Client: My target is the quinol monooxygenase YgiN from Microbacteriaceae. The site is a helix and the loop and strand that follow it, plus a residue from another helix.

The target sequence: MAHAAIVEFRLDPARLDEAESVFDEMLETTRAFEGCERLDWFVDRDDPACWTLYEEWSSWEAEQAYRDYRSSEGAVPALGALLAGPPRLVRLESVRR

My starting minibinder, 80 residues long: SKKEEDRRKNAYLLEVGQSAIEFIRKSLYDPSKIKYNITLAKAVIKKIEKIDEVTPENQKVYEELKKLLEKLEELKKENQ

Backbone model:
């Protein structure tokens, strides 16, 4: 059973090329992280500065371990400088198939 | 089904592994990326080692990452 999450980022619209480089690098280790089973990177069709990651994890424990990693030894300081506001993390539960 | 999940996991891992190899190769001699690339290589290797039946394509990815990891560890020693 997939443990799905989305993360919504609002980027500085003047620095989107820099943000792409930061995400390209950061997401290599995200996709490789223990328990990560899917990662898709989307941009809002109507807002090029609004980016969304769709993630699937093997367990909520694995997802939490990943967040802990990014808050400590896996921090990406360059990302914070490119954000126009705090990211929004949404953990999803299926309502119906 | 279990078969569909296994196929999806194998396809995902191939994508992850090929992308990691490309990233590591592009930045192999960048001293600022050595620690990052070691972490990345080890993480993908660990994912492959957890698969019961490794596809031939993922076996090739595994072998290449093991070679890259050896080179990275060598470069790490040279930059200390």

Consultant: Binder helix 1 presents Y12, V16, S19, A20 and F23, and helix 2 presents K33, Y36, L40, A43, K47 and K50. They face the target from E25 to R38. Every structure and outcome we discuss is computed, so plausible but unverified by measurement. Each candidate carries swaps in the binder and is compared with the baseline, the best design so far.

Client: What would you expect from Y12S+A43V?

Consultant: Expect much weaker binding. In the baseline, Y12 hydrogen-bonds to the backbone of target R31 and lies against target C36, E37 and R38, while A43 touches target A32. The candidate has no reliable placement. Serine probably lacks the ring's reach, though either swap could be responsible.

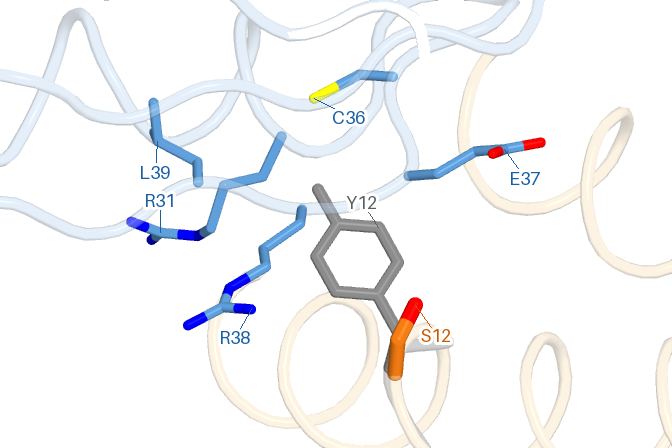
Y12S overlaid on the baseline pose, with the old side chain gray, the new one orange, and target R31, C36, E37 and R38 blue. Only one of the repeated predictions is pictured each time, with dashes for its possible hydrogen bonds; the text counts only contacts that most of the models share.

Client: If S19K+K50Y were made, would binding suffer?

Consultant: Yes, predicted binding suffers badly. Binder S19 hydrogen-bonds to target E28 and R31, and binder K50 forms a salt bridge with target E34. With the swaps, the docking becomes uncertain. Lysine may be too long for serine's spot, and tyrosine lacks the positive charge.

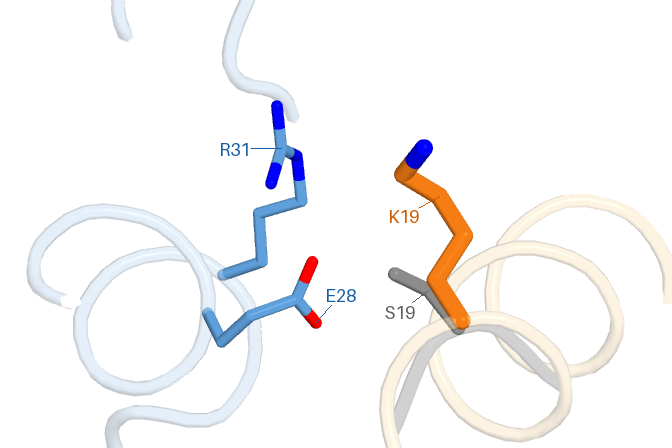
S19K beside target E28 and R31.

Client: Should L40M+A43T bind worse than the baseline?

Consultant: Yes, far worse, by prediction. Binder L40 rests on target E28 and T29, near A43 on target A32, but the candidate finds no convincing fit. Flexible methionine or branched, polar threonine might disturb that packing; I can't separate them.

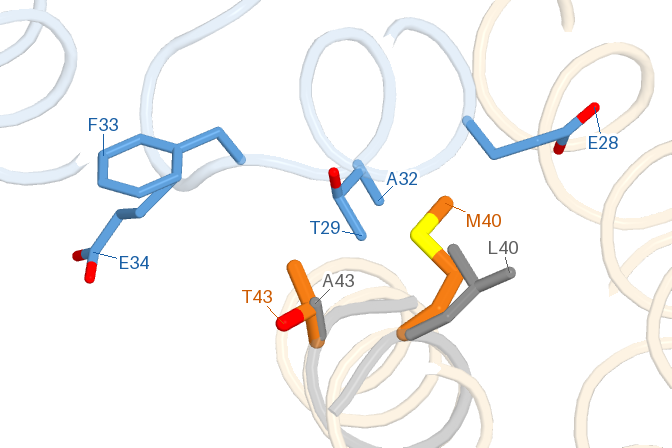
L40M+A43T overlaid on the baseline pose, with target E28, T29 and A32.

Client: What would Y12K+Y36R do?

Consultant: Expect a large loss of binding. Binder Y36 lies against target E25 and T29 and hydrogen-bonds to their backbones, while Y12 covers the strand end of the site. No dependable complex emerges, perhaps because flexible, charged chains replace broad rings poorly.

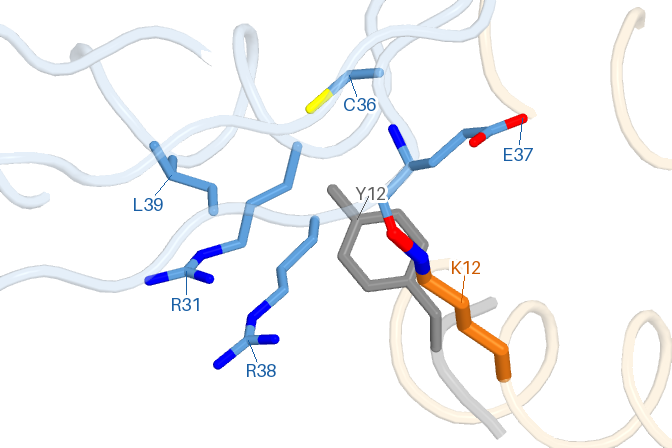
Y12K near target R31, C36, E37 and R38.

Client: Would E5K+Y36K hurt binding?

Consultant: Yes, modelled binding drops sharply. Binder position 5 has no lasting contact either way, but K36 only grazes target E25. Binder Y12 also loses its bond to target R31, and V16 and L40 lose target A32 and T29, respectively. That suggests Y36 helps seat the whole interface.

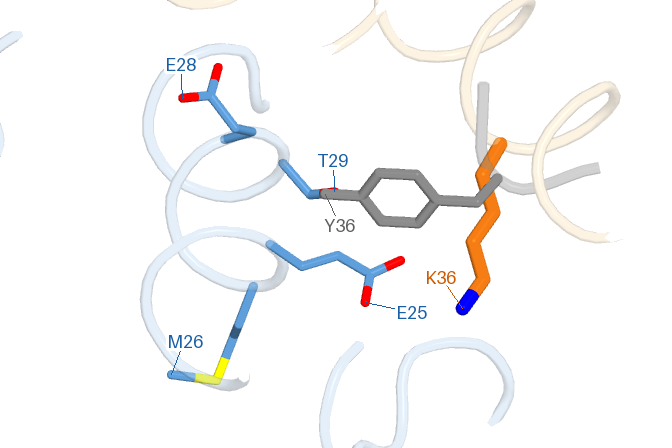
Y36K near target E25, E28 and T29.

Client: Should D6E+A20I fall below the baseline?

Consultant: Yes, far below in predicted binding, with no trustworthy pose. Binder D6 has no regular target partner, whereas A20 makes a backbone hydrogen bond with target E28. So close an approach may leave no room for isoleucine.

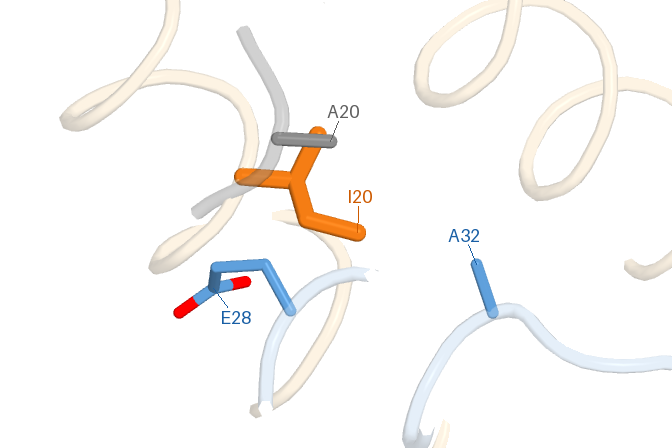
A20I beside target E28 and A32.

Client: What would you expect from E22R+K47N?

Consultant: Expect stronger binding, so this becomes the baseline. Binder K47 touches target A32 and hydrogen-bonds to the backbone of target F33 and C36; N47 bonds to the A32 backbone instead. Binder position 22 makes no steady contact before or after. The contacts don't explain the gain, though arginine's charge might suit this acidic site from a distance.

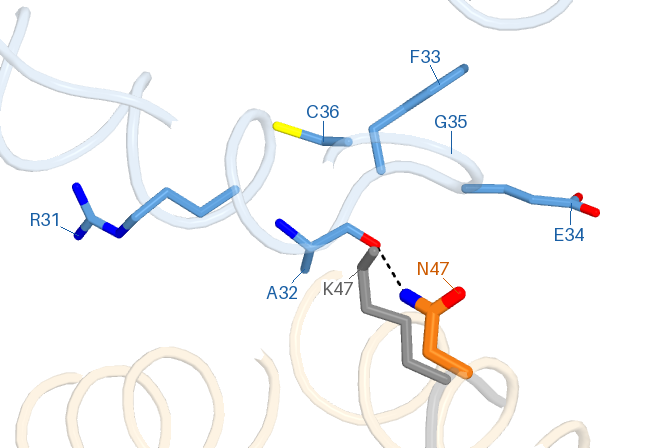
K47N facing target A32, F33 and C36.

Client: If S19G+E53F were made, would binding suffer?

Consultant: Yes, predicted binding weakens. Binder S19 hydrogen-bonds to target E28, which G19 hardly reaches, and binder loop position 53 has no steady contact in either form. The missing hydroxyl is a likely cause, and glycine can also loosen a helix.

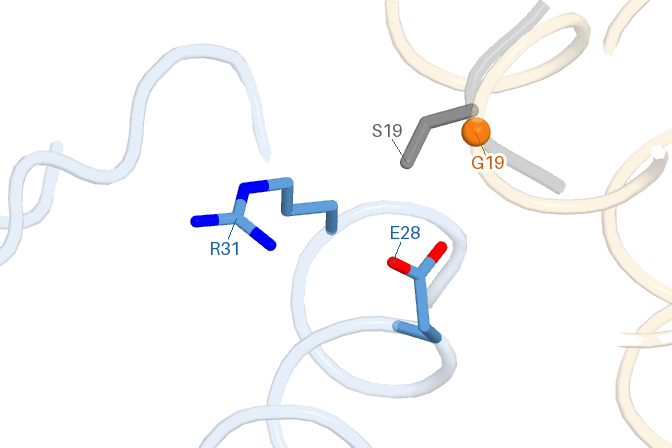
S19G beside target E28 and R31.

Client: Should V16Y+L40K bind worse than the baseline?

Consultant: Yes, the prediction is much worse, with no clear docking. Binder V16 nestles against target R31 and A32, and L40 against target E28 and T29. Tyrosine may crowd the first spot, and lysine may bury a charge in the second.

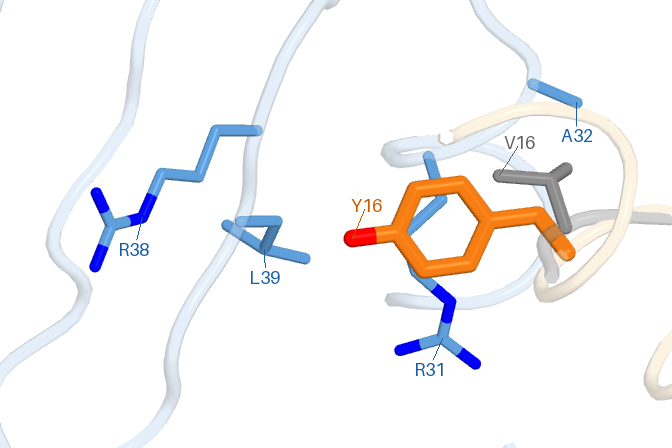
V16Y overlaid on the baseline pose, with target R31, A32 and R38.

Client: What should I expect from N47R+T55S?

Consultant: Expect tighter binding, and both swaps join the baseline. Where N47 bonds only to target A32, R47 hydrogen-bonds to the backbone of target R31, F33 and C36 and leans on target E34. Binder K50 also gains packing against E34. Binder loop position 55 has no lasting contact either way, so arginine probably drives the gain, its forked tip donating to several carbonyls.

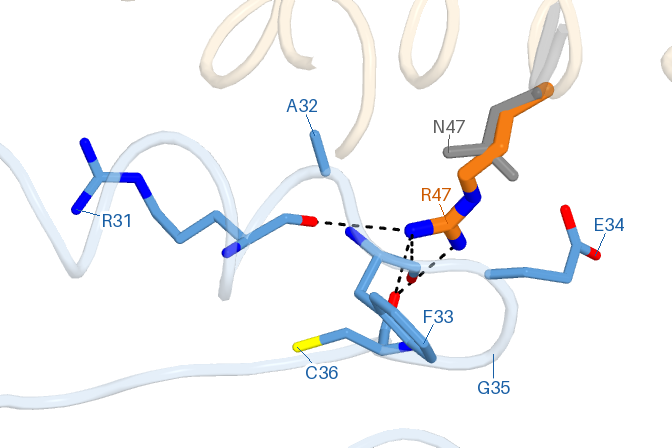
N47R facing target R31, F33, E34 and C36.

Client: Would binding suffer with Y12M+V16S?

Consultant: Yes, computed binding falls steeply, and the placement is unreliable. Methionine cannot supply Y12's hydrogen bond to target R31 or its flat face against target C36 and E37. Serine offers less nonpolar surface than V16 to target R31 and A32. Either loss could matter.

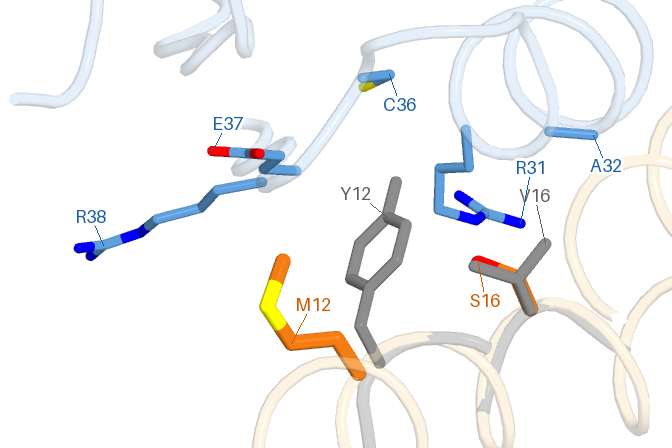
Y12M+V16S overlaid on the baseline pose, with target R31, A32, C36 and E37.

Client: Is A20M+R47V likely to bind worse than the baseline?

Consultant: Yes, it is predicted to be far worse, without a settled pose. Valine's side chain cannot make R47's bonds to the target backbone, and methionine may crowd A20's close approach to target E28.

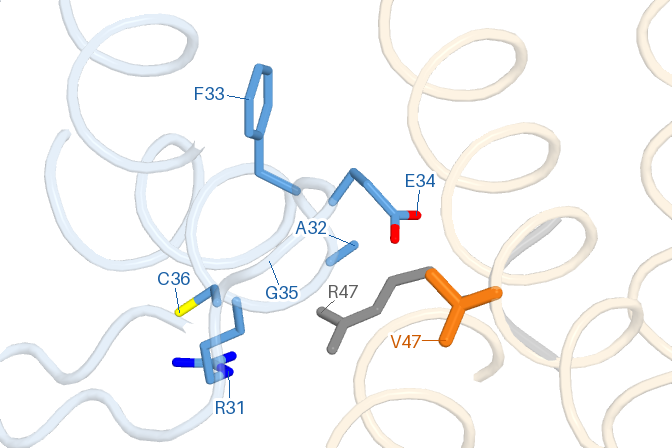
R47V overlaid on the baseline pose, with target R31, F33, E34 and C36.

Client: What would R47K+K50L do?

Consultant: Expect much weaker binding. Binder K47 touches target A32 and keeps the bonds to target F33 and C36, but not R31. L50 gives up the salt bridge to target E34, and binder Y12 slips off target C36. Binder K46 pairs with E34 instead, apparently without making up the difference.

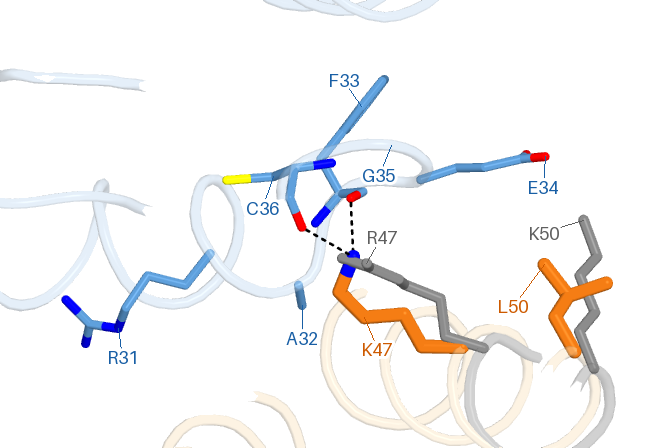
R47K+K50L near target R31, F33, E34 and C36.

Client: If A20H+K50H were made, would binding suffer?

Consultant: Yes, severely in the predictions, which give no firm arrangement. Histidine is probably bulky for A20's place beside target E28 and, being mostly neutral, a poor substitute for K50 opposite target E34.

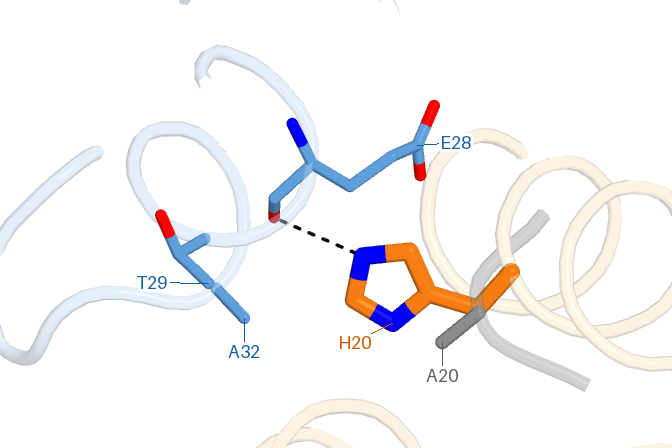
A20H beside target E28, T29 and A32.

Client: Should V16Y+T39Y bind worse than the baseline?

Consultant: Yes, expect far worse, with no credible docking. Binder V16 fits against target R31 and A32, while T39 just brushes target Y69. Both candidates containing V16Y fare badly, which suggests crowding there, though neither isolates it.

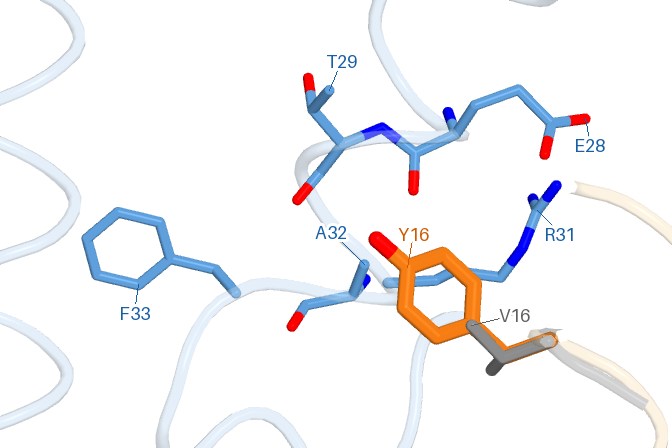
V16Y overlaid on the baseline pose, with target E28, R31 and A32.

Client: What would you expect from A43M?

Consultant: Expect stronger binding, making this the baseline. Binder A43 touches only target A32, whereas M43 reaches target T29, A32, F33 and Y69. This lone swap earns the credit, probably because its flexible, nonpolar chain fills space beside the aromatic rings. Valine and threonine are shorter and branch near the backbone, so may not reach, though their partner swaps cloud the comparison.

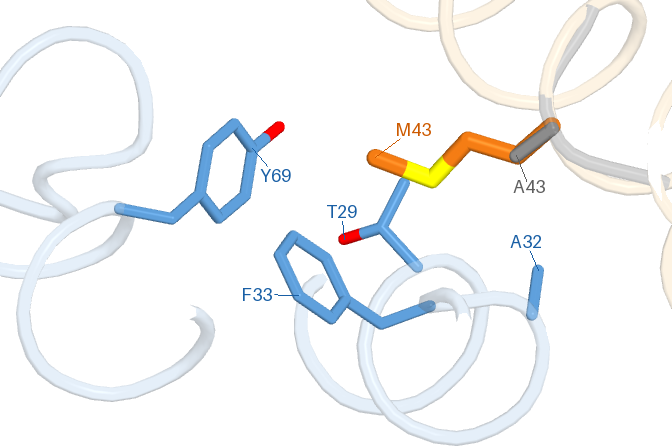
A43M among target T29, A32, F33 and Y69.

Client: Which design is best overall?

Consultant: The one carrying E22R+A43M+K47R+T55S relative to the start. It is predicted to bind far better than the starting design, with a confidently modelled interface.

Its sequence: SKKEEDRRKNAYLLEVGQSAIRFIRKSLYDPSKIKYNITLAKMVIKRIEKIDEVSPENQKVYEELKKLLEKLEELKKENQ

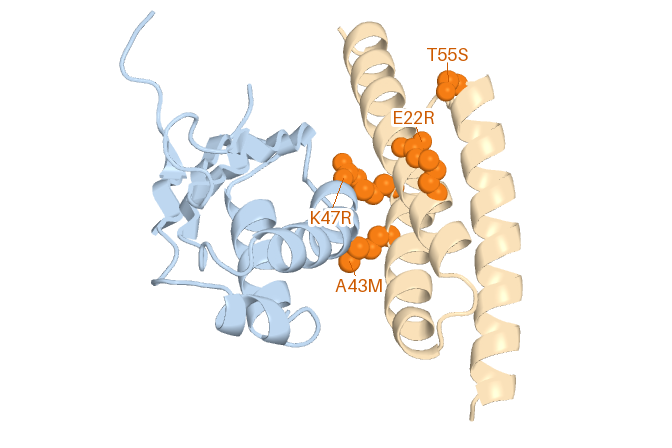
The final complex, with the target pale blue, the binder pale orange, and side chains that differ from the start as orange spheres.

Client: So what does this target want from a binder?

Consultant: The predictions favor arginine at binder position 47, bonding to the backbone around the target's loop, and methionine at 43, reaching target F33 and Y69. They favor keeping tyrosines at 12 and 36 for packing and backbone hydrogen bonds, nonpolar V16 and L40 against the target helix, small S19 and A20 beside target E28, and positive K50 opposite target E34. Binder F23 and K33 both contact target E25, but no swap probes them.

They disfavor replacing either tyrosine, adding bulk at 16 or 20, losing the serine at 19, or removing the charge at 50. Those cautions come from paired swaps, so each remains an inference.